User: The target is an ECF-subfamily RNA polymerase sigma-70 factor from Geodermatophilus sp. DSM 45219, possibly just one domain of it.

Target sequence: MTAAPRALTAAEAGVLAALLTVDFPGVEALREQARTVRAAPGCECGCGTIDLHPAGGPPAGVRDRVPVEATVVGPAGEPVGLLLLFVDDGRLSALEVAPLGDLPLAMPPPDRVTDVAASDPGAVGR

Starting minibinder, 86 residues: NERERQVEMYKRVLERIQEELEEIKEEYRRNRDRYRPNEYERKIYRLIRLMKFLKRMREEGMFDNDPEVEERFNTIERLIEEIEAQ

This is the structural model for those sequences.
């Protein structure tokens, strides 16, 4: 028996909101899902990654499994990690914090989130 | 200096990406045809996006065309192709 999902922290809610400010196909449905979304631990690594459990809202017509991403910056503005928003079967499923260093990275405050962009897997690494 | 520290950090990230991809490839080999845990799929997406970031750093000259780093990028790309072909 797993613990029930919890409310998002202020940082988690702020980051999710920041990621969903970008317009891409399906984002309006994701914004509606975000109104009820709850969190559960998303990894065992000690990072701030959370699984997302929306309770309502229509499924999104999102083609990409990671439709939006962003960069996390440290106090000097240097990149320290990535944020990846996962959508499975049209529903918010995870908000991943991927560190660029050796140490776990907590969910950042929203003011450390930059370069928010809709993802296009076909454009990576040209 | 700070640039040198950042370059060393990125090189270590590349090493970890390769190690994690090798682990996934081996796990898929042992459980081929049937094994698709969501945690491995999310990890593959994470590793690919970290590679996208590091490729941009390479394009900006971060690694000074170090041939050892270039070989690491090539190895990782082949690993991704092999995993996706399964």
């Amino acid at each position: 028996m797993t613990a029930a999902p919890r409310a998002l922290t202020a940082a988690e809610a702020g980051v999710l909101a920041a990621l969903l400010t970008v317009d891409f196909p399906g984002v309006e449905a994701l914004r509606e899902q975000a109104r009820t979304v709850r969190a559960a631990p998303g990894c065992e690594c000690g990072c701030g990654t959370i699984d997302l459990h929306p309770a309502g809202g229509p499924p999104a017509g999102v083609r990409d499994r990671v439709p939006v991403e962003a960069t996390v910056v440290g106090p000097a503005g240097e990149p320290v990690g990535l944020l990846l928003l996962f959508v499975d079967d049209g529903r918010l499923s995870a908000l991943e914090v991927a560190p660029l260093g050796d140490l776990p990275l907590a969910m950042p405050p929203p003011d450390r989130v930059t370069d928010v962009a809709a993802s296009d897997p076909g454009a990576v690494g040209r | 200096n700070e640039r040198e520290r950042q370059v060393e950090m990125y090189k270590r990230v590349l090493e970890r990406i390769q190690e994690e991809l090798e682990e996934i490839k081996e796990e898929y080999r042992r459980n081929r045809d049937r094994y698709r845990p969501n945690e491995y799929e999310r990890k593959i997406y994470r590793l690919i996006r970290l590679m996208k970031f590091l490729k941009r750093m390479r394009e900006e000259g971060m690694f000074d065309n170090d041939p050892e780093v270039e070989e690491r990028f090539n190895t990782i790309e082949r690993l991704i192709e092999e995993i996706e072909a399964q």

Where does the binder sit?

Reply: All structures and binding outcomes here are computational estimates, and none has been measured. The site is a set of strands and neighbouring loops, where target V66, P79, L82, L84, F86 and L100 offer nonpolar surface among charged D51, R65, E69 and E96. Binder helix 2 lies across it, while helix 1 meets the target loop from L100 to D102.

User: In the model, does R16K/R42W/F53L tighten or loosen the complex?

Reply: It loosens the modelled complex greatly, so the start remains the current lead. In helix 1, K16 only grazes target D102, where arginine forms a salt bridge and also hydrogen-bonds to the G101 backbone. In helix 2, W42 rests against target R65 and F86 but lacks arginine's salt bridge to D51 and bond to the G42 backbone. Binder L53 keeps phenylalanine's partners. The lost polar contacts probably matter, though the whole binder also shifts.

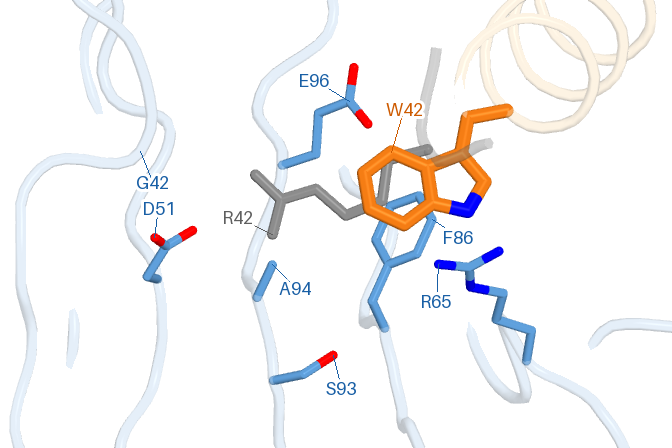
R42W near target G42, D51, R65 and F86, with the old side chain gray, the new one orange and target residues blue. Dashes in these pictures mark polar contacts in a single prediction; the discussion ignores those that don't recur across predictions.

User: Is R49H/M51H/E59D expected to enhance or reduce affinity?

Reply: It is expected to enhance it, and becomes the current lead. In helix 2, H49 keeps arginine's packing against target V66 and L84, trades the E69 salt bridge for a hydrogen bond and loses the bond to S119. Binder positions 51 and 59 make no lasting contact before or after. A compact ring may suit this partly nonpolar spot, but the gain belongs to the changes together.

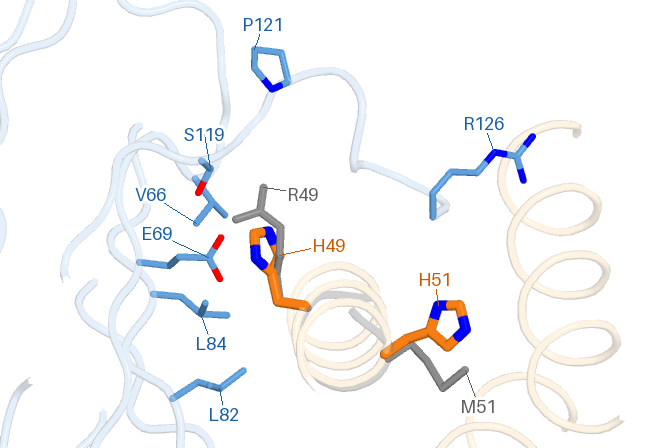
R49H and M51H with target V66, E69, L84 and S119.

User: How does E41S/R42L/F53D affect affinity?

Reply: Predicted affinity falls sharply, and the binder cannot be placed reliably. The changes remove the charges that pair binder E41 with target R65 and binder R42 with target D51. They also put a carboxylate where binder F53 covers target P79, L82 and L100, and burying a charge there would likely be costly.

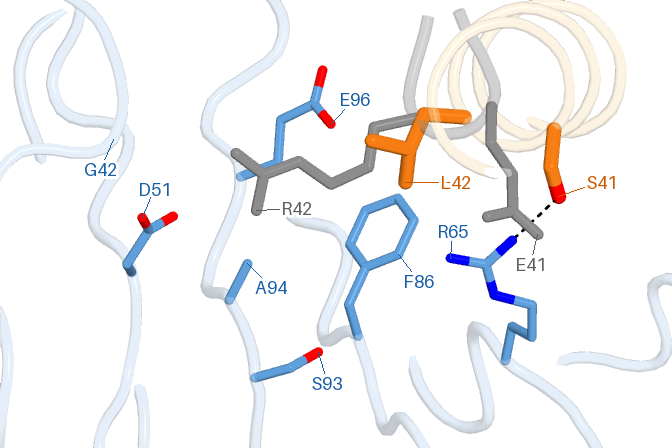
R42L and E41S with target G42, D51, R65 and F86.

User: Does V13Y/R46M/K52A outperform the current lead?

Reply: No, it is predicted to bind far more weakly. In helix 2, M46 still lies against target E96 and A98 but cannot form arginine's salt bridge to E96. Binder A52 drops lysine's bridge to target E69. In helix 1, the bulkier Y13 stays on target L100 and adds a bond to the P99 backbone. Losing the E96 pairing is one plausible cause.

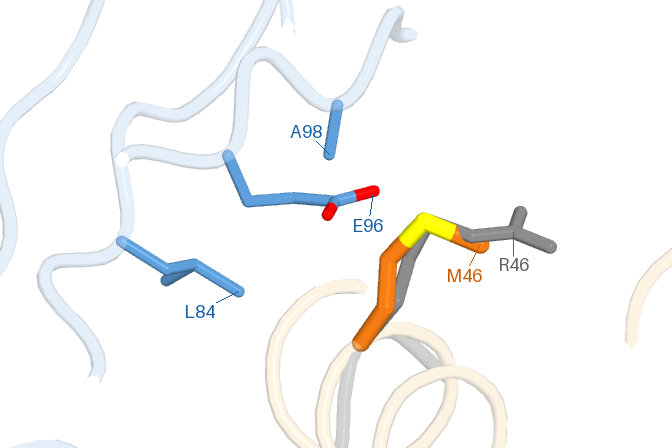
R46M with target L84, E96 and A98.

User: Does R42Y/K52V/I80N make the modelled complex tighter or looser?

Reply: It is predicted to be looser. Binder Y42 retains target F86 and hydrogen-bonds to S93, but gives up D51 and G42. Binder V52 exchanges the bridge to target E69 for contact with A123, and position 80 in helix 3 stays off the interface. A neutral hydroxyl may be a poor substitute for arginine's charge.

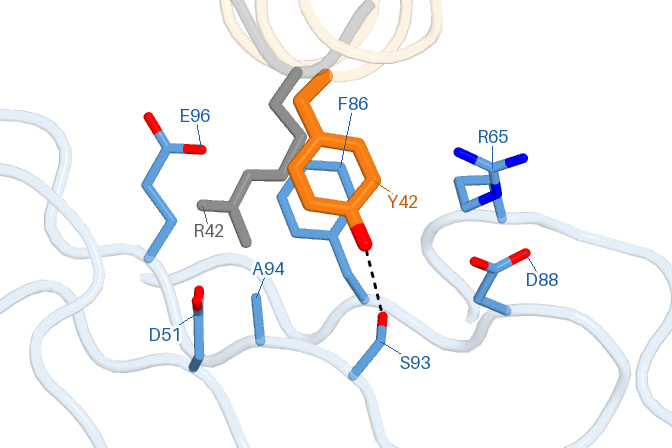
R42Y with target D51, F86 and S93.

User: Should R46W/L50Y/F53V raise or lower affinity?

Reply: It is expected to lower it greatly. No dependable complex emerges, so the new contacts are unknown. In the current lead, binder R46 pairs with target E96, while binder L50 and F53 share target L82. Larger rings at 46 and 50 with a smaller side chain at 53 plausibly spoil the fit of helix 2.

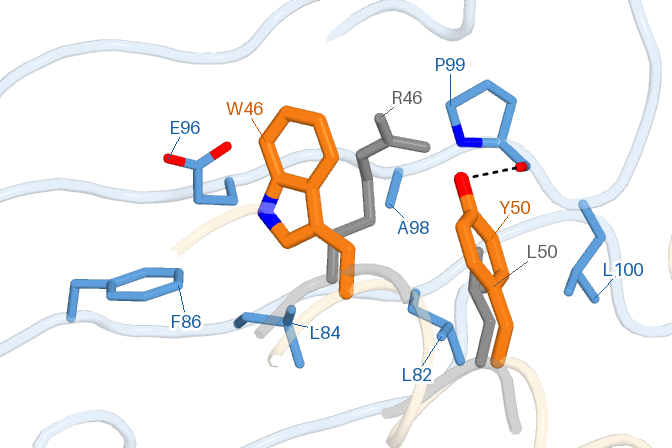
L50Y and R46W with target L82, L84, E96 and L100.

User: Evaluate the effect of R42E/F53Y/I80S on affinity.

Reply: Computed affinity decreases. Binder E42 finds a salt bridge with target R65, but sets a negative charge beside D51, turning attraction into likely repulsion. Binder Y53 holds target L82 and L100 but loses P79. Binder S80 is off the interface, although replacing isoleucine could affect the fold.

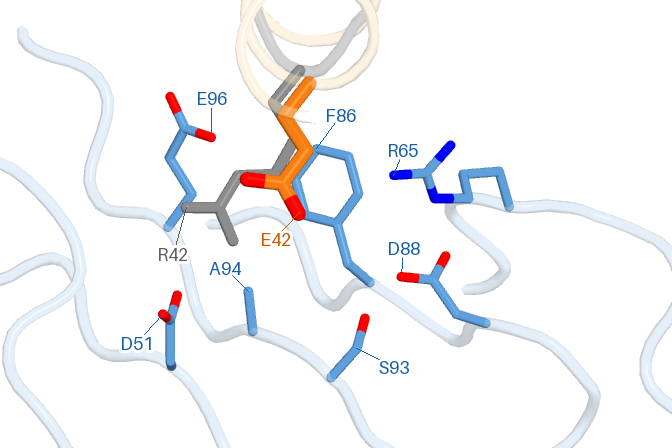
R42E with target D51, R65 and F86.

User: Does H51M/F53L/N65D bind better than the current lead?

Reply: No, its predicted binding is weaker. Binder L53 reaches only target L82, whereas phenylalanine also spans P79 and L100. Binder M51 gains contact with target V124, and binder loop position 65 stays out of contact. Reduced coverage of the nonpolar patch is a reasonable explanation, though F53L is not tested alone.

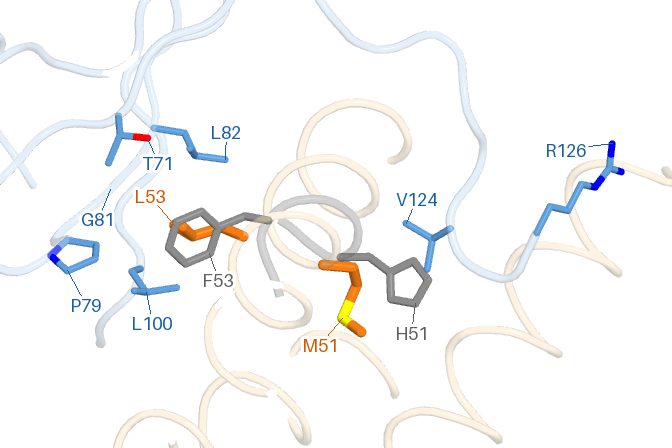
F53L and H51M with target P79, L82, L100 and V124.

User: In the model, does V13A/K52G/F73I tighten or loosen the complex?

Reply: It tightens the modelled complex, and this design becomes the current lead. Binder A13 only brushes target L100, where valine packs, G52 gives up the bridge to target E69, and position 73 in helix 3 makes no contact either way. Meanwhile, binder Q6 gains a bond to the target P79 backbone, and binder M9 and R16 gain contacts with target G101. Smaller side chains may let helix 1 settle more favorably. The lysine's salt bridge is evidently dispensable in this combination.

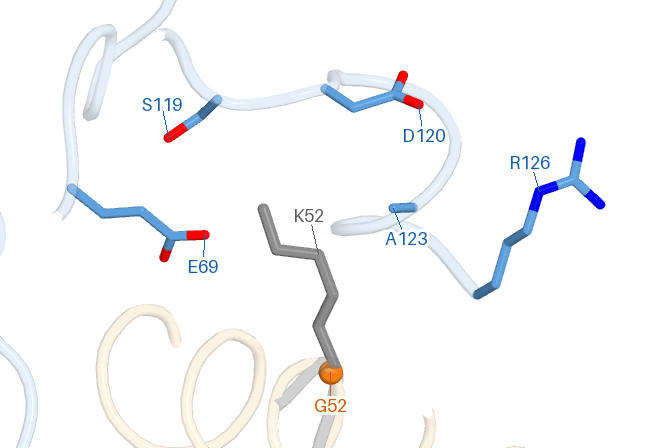
K52G with target E69, S119 and A123.

User: Is N1S/E8R/N38R expected to enhance or reduce affinity?

Reply: Neither is expected, so the current lead stays. Binder loop residue R38 gains a salt bridge with target D88 but also approaches the positive R65, and the two effects may cancel. Binder positions 1 and 8 remain out of contact.

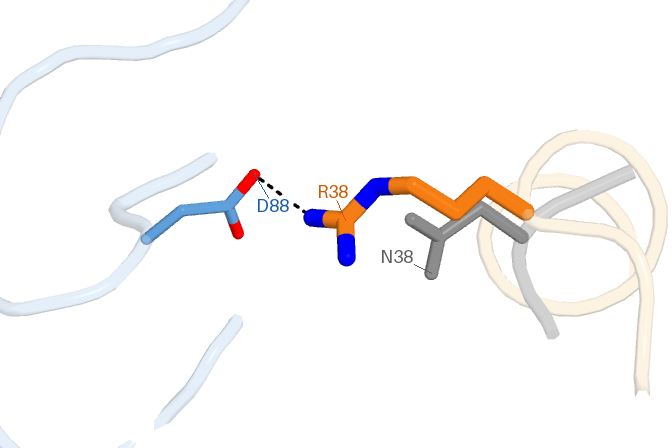
N38R with target D88.

User: What does Y10F/R34E/D64G do to affinity?

Reply: It has no discernible predicted effect. In helix 1, F10 rests on target P79, where tyrosine only skims P79 and L100, so the hydroxyl seems unimportant. Binder loop positions 34 and 64 do not engage the target in either form.

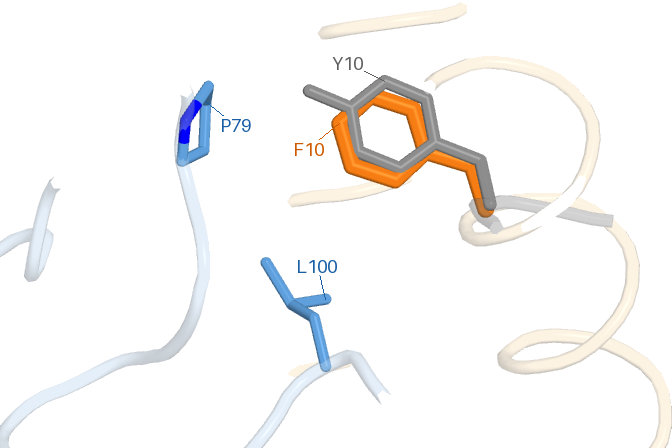
Y10F with target P79 and L100.

User: Would E2M/K25L/E84L outperform the current lead?

Reply: No, predicted binding is on par. M2, at the start of helix 1, picks up target A76, apparently too peripheral a contact to matter. Binder positions 25 and 84 stay away from the interface.

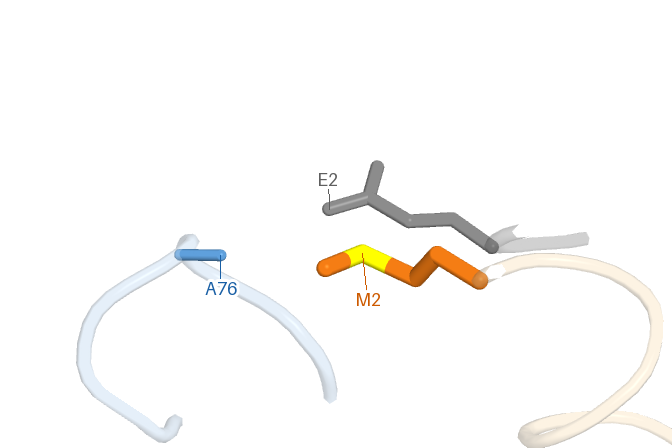
E2M with target A76.

User: Is the modelled complex tighter or looser with R42F/R46I/H49K?

Reply: It is modelled as looser. Binder F42 keeps target F86 but loses D51, G42 and A94. Binder I46 lies against target L84, F86 and E96 without a salt bridge, and binder K49 bonds to target S119 instead of E69. Nonpolar packing seems unable to replace the arginines' pairing with the target's acids.

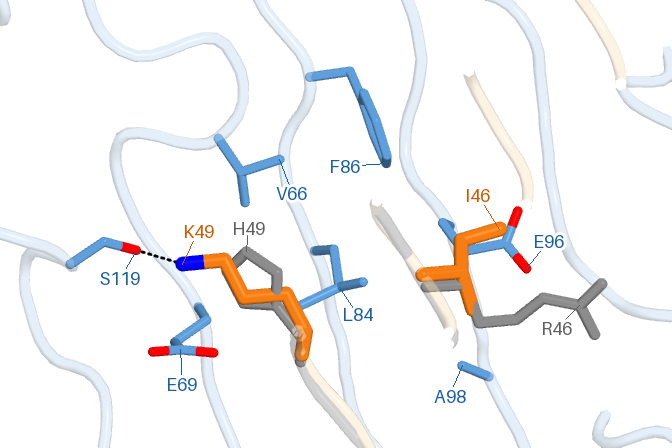
H49K and R46I with target E69, L84, E96 and S119.

User: Should Y10F/Y28L/H49F strengthen or weaken binding?

Reply: It is expected to do neither. Binder F49 loses histidine's hydrogen bond to target E69 but nestles against V66, E69, L84, S119 and V124, suggesting that ring packing can stand in for that bond. Binder F10 again meets target P79, and position 28 makes no contact. Binder R12 loses its bridge to target D102 without an evident net cost.

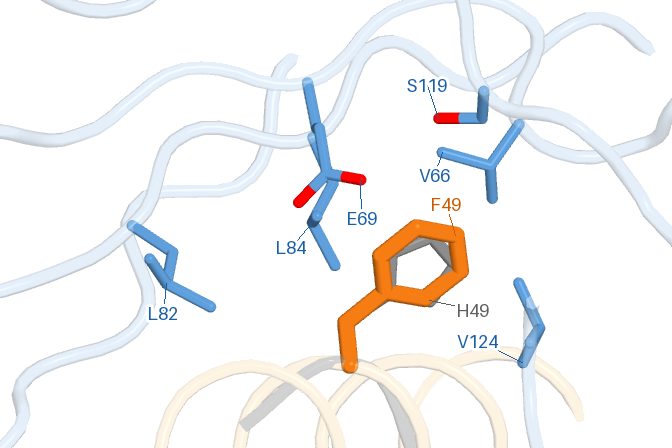
H49F with target V66, E69, L84 and V124.

User: Evaluate the effect of A13Q/Y45R/E77L on affinity.

Reply: Predicted affinity is about the same. Binder Q13 adds hydrogen bonds to the target backbone at P99 and L100. In helix 2, R45 retains target F86 but loses tyrosine's packing on R65 and V66, and binder E41 loses its bridge to target R65. Binder position 77 makes no contact. Gains on one helix may offset losses on the other.

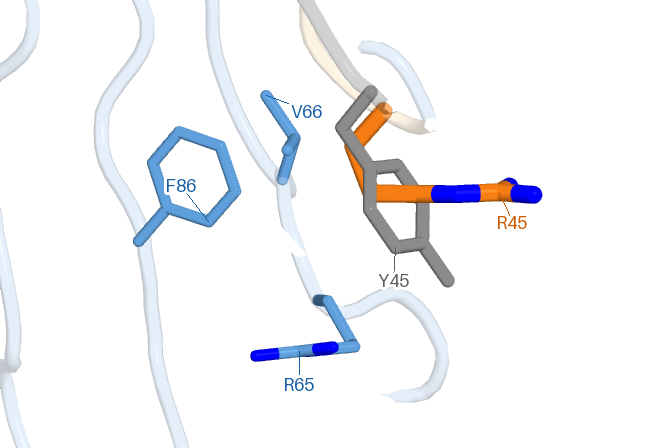
Y45R with target R65, V66 and F86.

User: Is R34E/Y35P/M62I an improvement on the current lead?

Reply: No, computed binding is comparable. These positions all lie in binder loops with no persistent target contact before or after, which fits that outcome.

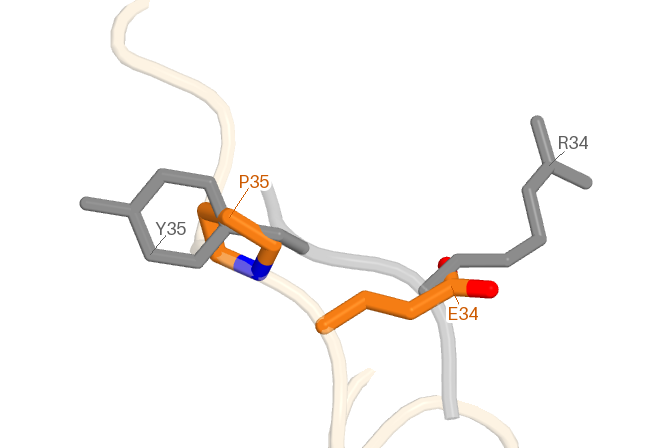
R34E and Y35P, with no target residue near enough to be drawn.

User: In the model, does Y45P/R46L/H49Y tighten or loosen the complex?

Reply: It loosens the modelled complex. Binder P45 touches only target F86, losing R65 and V66, and proline may also strain helix 2. Binder L46 stays against target E96 and A98 without the salt bridge. Binder Y49 packs broadly and bonds to target S119 and the V66 backbone, which apparently does not compensate.

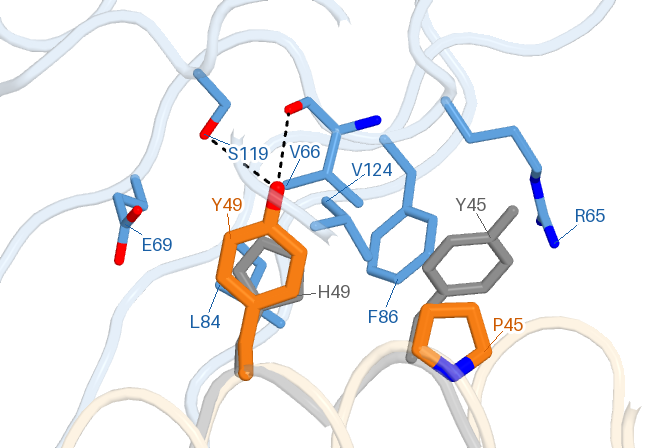
H49Y and Y45P with target R65, V66, F86 and S119.

User: Which design is best overall?

Reply: The one carrying R49H/M51H/E59D and V13A/K52G/F73I. It is predicted to bind better than the start, with a confidently modelled interface.

Its sequence: NERERQVEMYKRALERIQEELEEIKEEYRRNRDRYRPNEYERKIYRLIHLHGFLKRMRDEGMFDNDPEVEERINTIERLIEEIEAQ

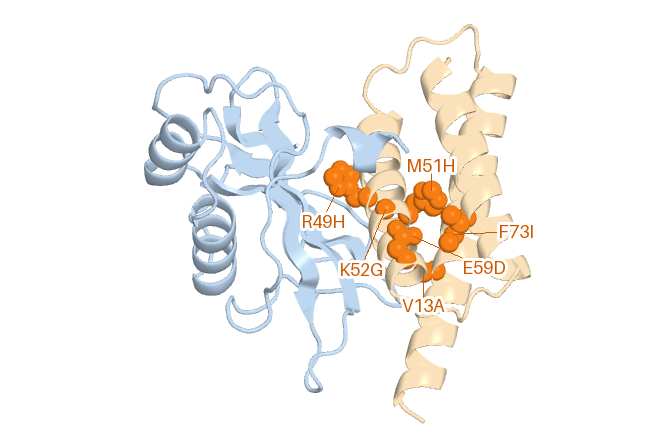
The final complex, with the target pale blue, the binder pale orange and side chains that differ from the start as orange spheres.

User: What does this target want from a binder?

Reply: The changes come in groups, so preferences at single positions are inferences. The predictions favor a helix 2 that combines charge pairing with nonpolar coverage. That means arginine at 42 for target D51 and the G42 backbone, arginine at 46 for target E96, and phenylalanine at 53 across target P79, L82 and L100. Every design that replaces any of these fares worse. Binder L50 and L54 extend the nonpolar contact, while binder E41 and Y45 engage target R65. At binder position 49, a ring such as histidine or phenylalanine suits target V66 and L84.

On helix 1, M9, R12 and R16 hold the target loop from L100 to D102, and Q6 bonds to the target P79 backbone. Small residues are accommodated at binder positions 13 and 52, and changes confined to the periphery make little difference. The predictions argue against neutral or acidic residues at 42, nonpolar ones at 46, smaller or more polar ones at 53, and probably proline within helix 2.